# Designing a minibinder for LYR motif-containing protein 2

The target is LYR motif-containing protein 2 from Polyphaga.

Target sequence: MMSKSPKHVYSLKHFILKGEVKNLYRQFLKTARQVPDKNYRDELKKWIQTDFRNNANTTDEYAIKMLIQNGKKSLQQLKISLNLAK

Starting binder sequence: GNNAAIDAAAIFQVMINGLLSLMIPPTLAVRKARRNNPPALPGAVREFRRVARRGQRRYRRSAKRLGVPPAEIRRTLRRARRAIRRALRRALQ

Computed backbone of the complex, before any changes:
């Protein structure tokens, strides 16, 4: 089970997960624009861009799924915090 | 006012979540080396530790730029290091 990574073949699941990563990235950037303070907004944008760039070369499907799950949780927390700032 | 404090907390949560998520691929690599390629295990652990140090330095730089008090930076990094050590311990089981 744990060693089930295709050597040279990306599954349909892998292609679907890449779409989810792109959508998550877009949502993070859109949400970050709502941060009122320019310094915090700029730093958050840099952080998001760097994190997604660093993870772009990840090919393991379990790692990608875990990254997506953690990213969705983090995005939800950010949205909740920004709504409370209103 | 309160908006600035809420903005800071939200950003720090994203940054900490990002640091811990950064450790996912190297954790998996340690686990796979342990199970499938023991000669590669020392290298995988060295890479895990290198990634952890880089992520901590990045957090420290960002937190300093945003004016986070040094004591808070130290406290947060101690907690992150504990979580990172637990992840390595579990990957080595």

All structures and outcomes described here come from computation, and none has been measured experimentally.

## Around the target's Trp47 and Asp60

Problem: Each mutant is compared with its parent, the best design so far. What does Arg58Ile, in the starting binder's second helix, do?

Solution: Predicted binding is weaker, and the edit is dropped. Arg58 lies against the target's Trp47 and Thr50, hydrogen-bonds to the Trp47 backbone and forms a salt bridge with Asp51. An isoleucine side chain can make neither polar interaction, a plausible cause, although the mutant cannot be placed reliably on the target.

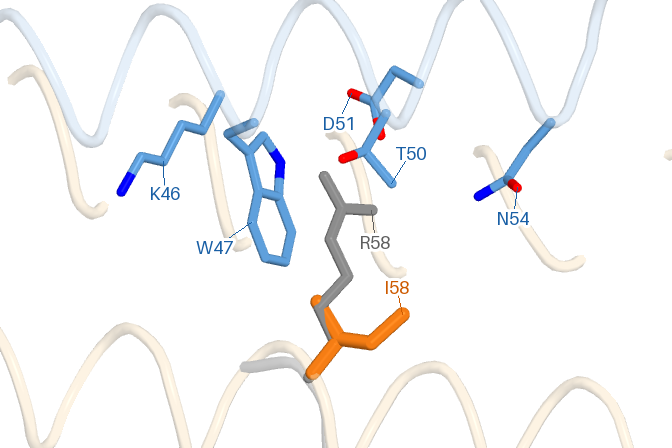
Arg58Ile is shown near target Trp47, Thr50 and Asp51, with the old side chain gray, the new one orange and target residues blue. In every panel, a dashed line is a polar contact in that particular model; the text counts only contacts that most of the models share.

Problem: How does Lys32His, in the binder's first helix, fare?

Solution: Predicted affinity is about the same, so the parent stays. Lys32 forms a salt bridge with target Asp60, whereas histidine finds no lasting partner. That bridge appears dispensable.

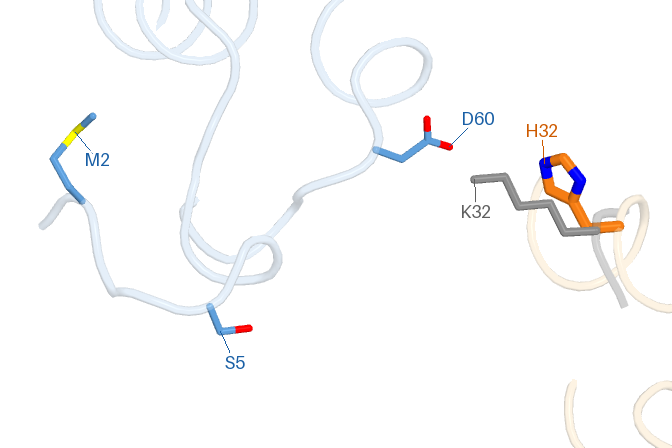
Lys32His is shown with target Met2, Ser5 and Asp60.

Problem: One turn earlier, what comes of Leu28Tyr?

Solution: The mutant comes out level in the prediction and is set aside. Tyrosine keeps leucine's contact with target Ala63 and exchanges Asp60 for Tyr62, while binder Pro25 gains contact with target Thr58 and Leu67. There seems to be room for a ring, but little reward.

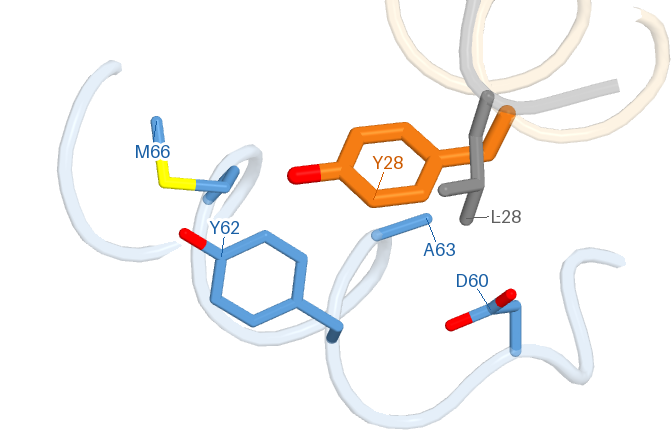
Leu28Tyr is shown with target Asp60, Tyr62 and Ala63.

Problem: Ser62Ala removes a hydroxyl from the second helix. What follows?

Solution: The edit is predicted to be harmless, though it is not kept. Alanine loses serine's hydrogen bond and packing with target Glu43 but still touches Trp47, suggesting that this hydrogen bond adds little.

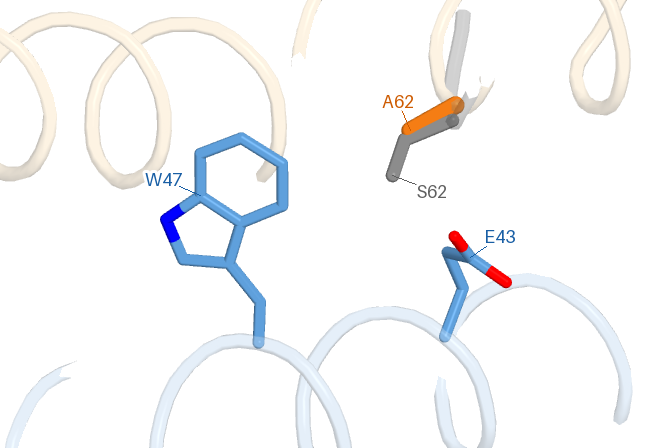
Ser62Ala is shown with target Glu43 and Trp47.

Problem: What is the effect of Asn36His, late in the first helix?

Solution: Predicted binding hardly changes, and Asn36 stays. Neither side chain holds a lasting contact with the target, which probably explains the indifference.

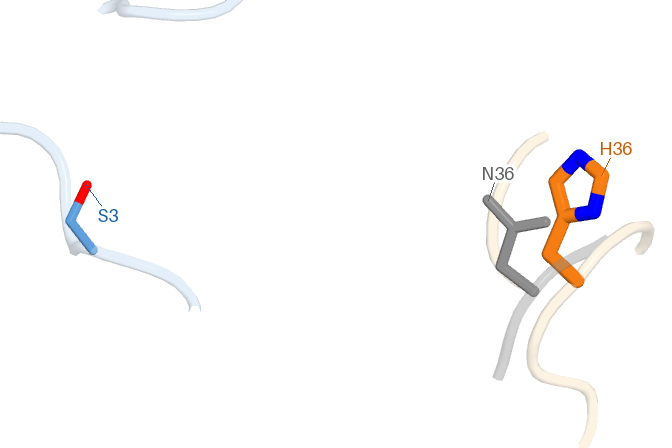
Asn36His is shown with target Ser3.

## The first helix, from Asn3 to Asn17

Problem: Asp7Ile replaces an acid with a branched hydrocarbon. How does the mutant compare?

Solution: Predicted affinity rises sharply, and this mutant becomes the parent. Asp7 rests against target Pro36 and Tyr40. Isoleucine keeps Pro36, leaves Tyr40 and reaches Val35, Leu82 and Ala85, while binder Ile11 also picks up Val35. This target patch is largely nonpolar, so it likely suits a hydrophobic side chain better than a charge that must shed water to fit.

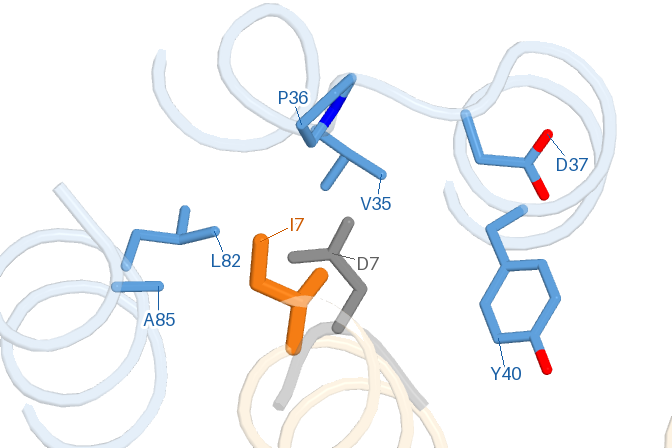
Asp7Ile is shown with target Val35, Pro36, Tyr40, Leu82 and Ala85.

Problem: Val14Ile lengthens a side chain by one carbon. What happens?

Solution: The prediction is essentially unchanged, so valine remains. Both residues sit against target Leu44 and Leu78, and valine apparently covers this hydrophobic spot well enough.

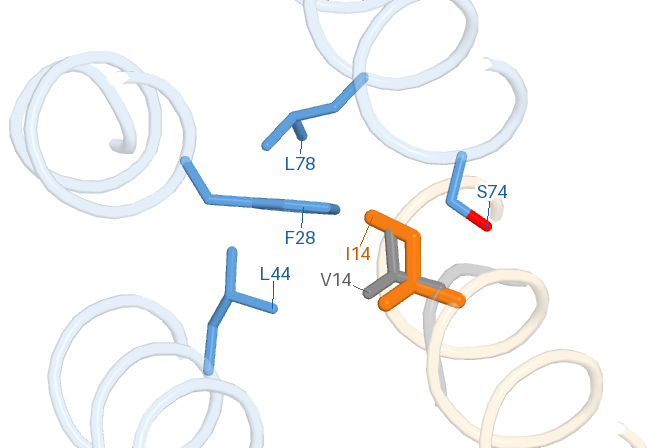
Val14Ile is shown with target Phe28, Leu44 and Leu78.

Problem: What does Ile11Asn, a turn earlier, do?

Solution: It is expected to reduce affinity greatly and is discarded. Ile11 nestles among target Val35, Tyr40 and Leu44, but asparagine only grazes Leu44. The binder shifts, and its Asn3 loses hold of target Ala85. A polar amide seems a poor match for this hydrophobic surface, despite its similar size.

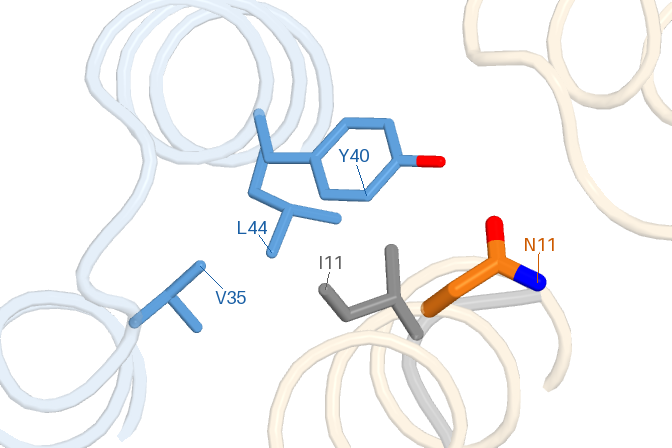
Ile11Asn is shown with target Val35, Tyr40 and Leu44.

Problem: Near the binder's N terminus, how does Asn3Asp fare?

Solution: The mutant comes out far behind in the prediction, so Asn3 stays. Both residues touch target Ala85, but only asparagine hydrogen-bonds to its backbone. The amide probably acts as a donor to a carbonyl oxygen, a role that charged aspartate cannot fill.

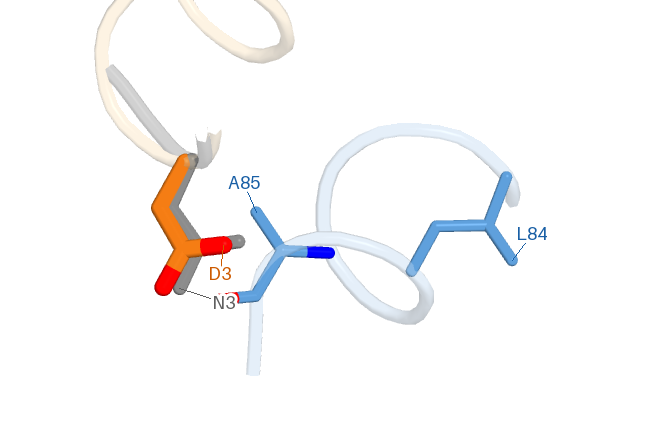
Asn3Asp is shown with target Leu84 and Ala85.

Problem: Midway along the helix, what results from Asn17Thr?

Solution: Predicted binding is much weaker, and the parent stands. Asn17 hydrogen-bonds to target Ser74 and Gln77, whereas threonine merely leans on Asn70. Threonine is polar too, but likely lacks the reach and geometry to replace the amide.

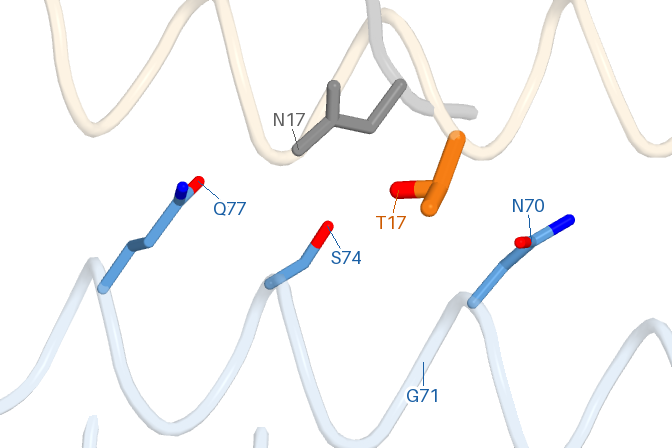
Asn17Thr is shown with target Asn70, Ser74 and Gln77.

Problem: Ile7Trp introduces a large aromatic side chain. What is the outcome?

Solution: The edit is predicted to be helpful and is carried into a new parent. Tryptophan retains target Val35, Pro36 and Ala85, gives up Leu82, and adds Asp37 and Tyr40. The backbone of binder Leu66 also gains a hydrogen bond to target Tyr40. The broad ring plausibly covers more of the patch than isoleucine does.

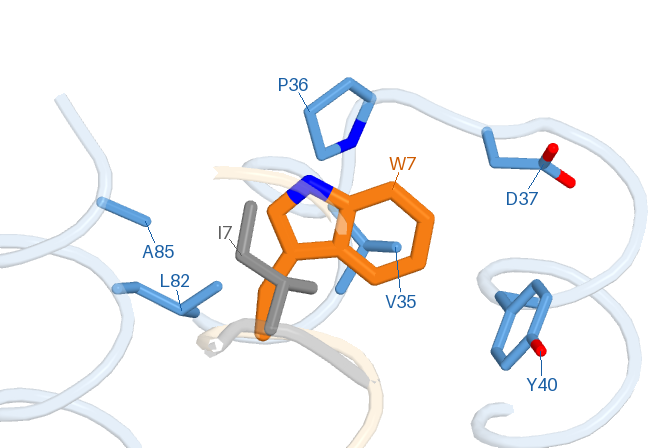
Ile7Trp is shown with target Val35, Pro36, Asp37, Tyr40 and Ala85.

## Near the target's Asn54, Tyr40 and Ala63

Problem: What happens when Leu22Ala shortens a side chain in the first helix?

Solution: Predicted affinity holds steady, and the parent is retained. Leu22 only brushes target Asp51, Asn54 and Asn55, and alanine makes no stable contact. Leucine presumably gains little from those polar neighbours.

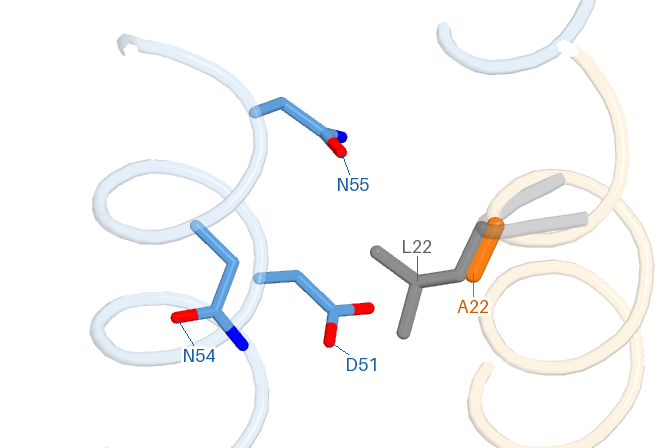
Leu22Ala is shown with target Asp51, Asn54 and Asn55.

Problem: How does Ala8Arg, next to binder Trp7, compare?

Solution: It ties with the parent in the prediction and is not adopted. Alanine and arginine both touch target Tyr40, and the added charge finds no salt bridge, so the extra length seems to go unused.

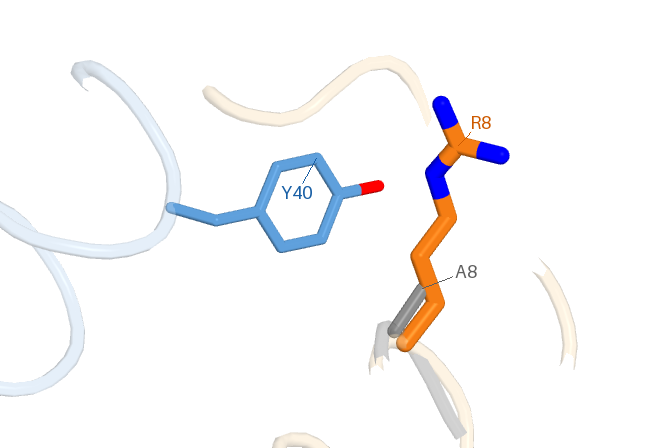
Ala8Arg is shown with target Tyr40.

Problem: Leu28Ile moves a side chain's branch point. What follows?

Solution: Predicted affinity falls steeply, so leucine stays. In this parent Leu28 meets target Tyr62 and Ala63, while isoleucine meets Asp60 and Ala63. Far along the helix, binder Asn3 loses target Ala85 and binder Trp7 loses target Asp37. Since tyrosine is tolerated here in an earlier parent, branching next to the backbone, which could alter how the helix sits, is a likelier cause than size.

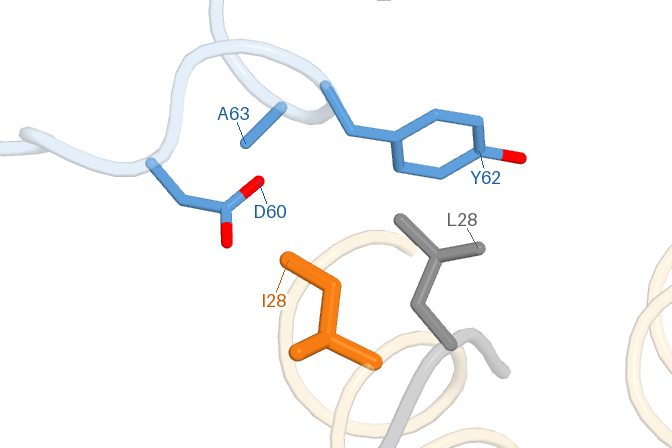
Leu28Ile is shown with target Asp60, Tyr62 and Ala63.

## Facing the target's Trp47, Asp60 and Tyr40

Problem: In the second helix, what does Tyr59Leu do?

Solution: The edit is predicted to be harmful and is left out. Both residues contact target Trp47, but the mutant loses the contacts of binder Asn3 with target Ala85 and binder Ile6 with target Ser81. A flat ring may seat the binder against the tryptophan better, though the local contacts do not settle this.

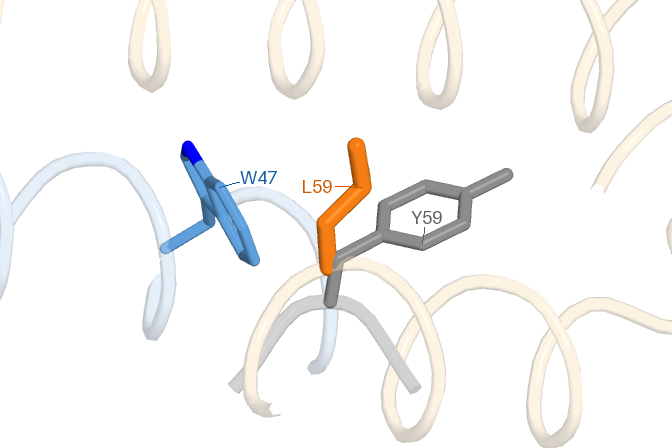
Tyr59Leu is shown with target Trp47.

Problem: Lys32Asp reverses a charge in the first helix. How does it fare?

Solution: Predicted binding is far weaker, and lysine is retained. The salt bridge to target Asp60 disappears, as do the hydrogen bonds from binder Asn3 to target Ala85 and binder Ser21 to target Asn70. Histidine loses the same bridge without penalty in an earlier parent, so repulsion between the new aspartate and Asp60 is the more probable cause.

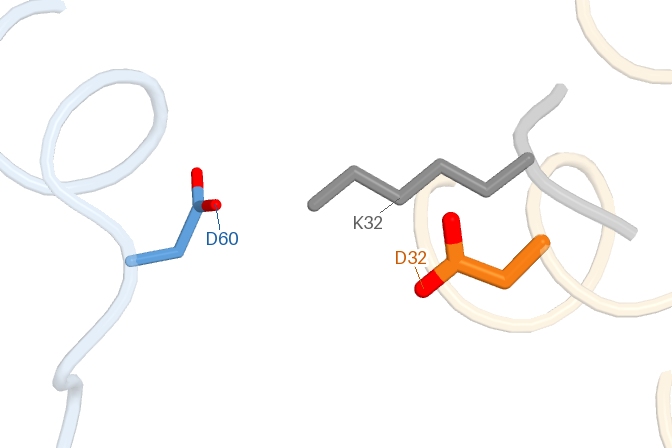
Lys32Asp is shown with target Asp60.

Problem: Phe12Tyr adds a hydroxyl in the first helix. What is its effect?

Solution: The mutant comes out behind in the prediction and is dropped. Tyrosine preserves phenylalanine's packing against target Tyr40 and adds a hydrogen bond to it, so the contacts do not explain the result. An extra hydrogen bond need not be a net gain.

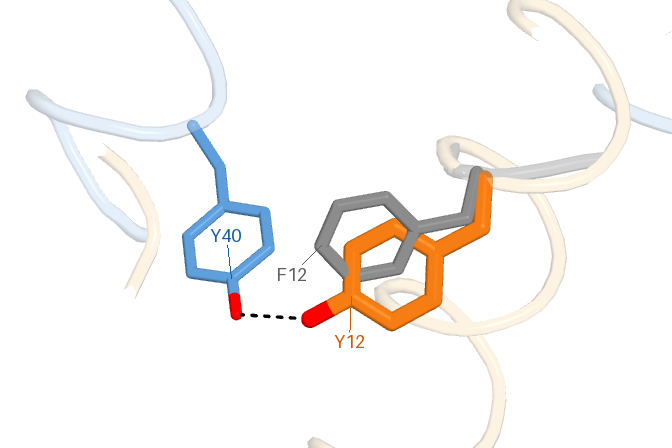
Phe12Tyr is shown with target Tyr40.

Problem: What comes of Trp7Ser, early in the same helix?

Solution: It is expected to reduce affinity sharply, and tryptophan stays. Serine hydrogen-bonds to the backbone of target Asp37 and touches Tyr40, but loses Val35, Pro36 and Ala85. Binder Asn3 also parts from Ala85. Like aspartate, serine probably offers too little nonpolar surface for this patch.

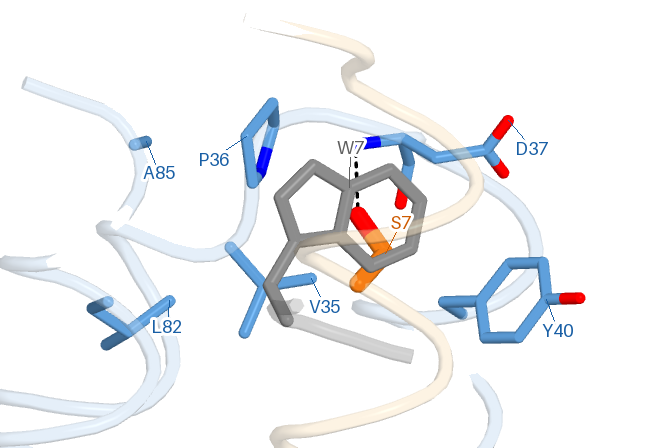
Trp7Ser is shown with target Val35, Pro36, Asp37, Tyr40 and Ala85.

## The whole interface

The best design carries Asp7Trp, reached by way of isoleucine, as its only difference from the start. Its predicted binding is far stronger, and its interface is modelled with confidence.

Final binder sequence: GNNAAIWAAAIFQVMINGLLSLMIPPTLAVRKARRNNPPALPGAVREFRRVARRGQRRYRRSAKRLGVPPAEIRRTLRRARRAIRRALRRALQ

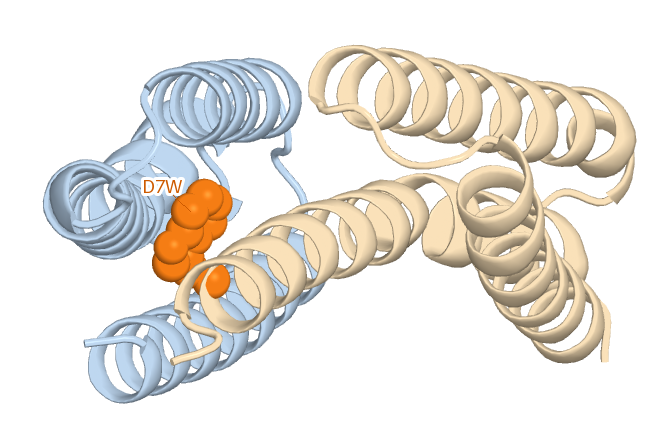
The final complex is shown with the target pale blue, the binder pale orange and the Asp7Trp side chain as orange spheres.

The predictions favor a hydrophobic face early in the binder's first helix. Position 7 does best with tryptophan, then isoleucine, against the target's Val35, Pro36 and Ala85. Position 11 favors isoleucine over asparagine, 12 favors phenylalanine over tyrosine, and 14 accepts valine or isoleucine. On either side, they favor asparagine at 3, bonding to the backbone of target Ala85, and at 17, bonding to target Ser74 and Gln77.

Elsewhere on the binder, they favor leucine or tyrosine at 28, lysine or histidine at 32, and Arg58 and Tyr59 against target Trp47, with the arginine also pairing with Asp51. Binder positions 8, 22, 36 and 62 tolerate the edits tried. The predictions argue against small polar residues at 7 or 11, aspartate at 3 or 32, threonine at 17, isoleucine at 28 or 58, and leucine at 59.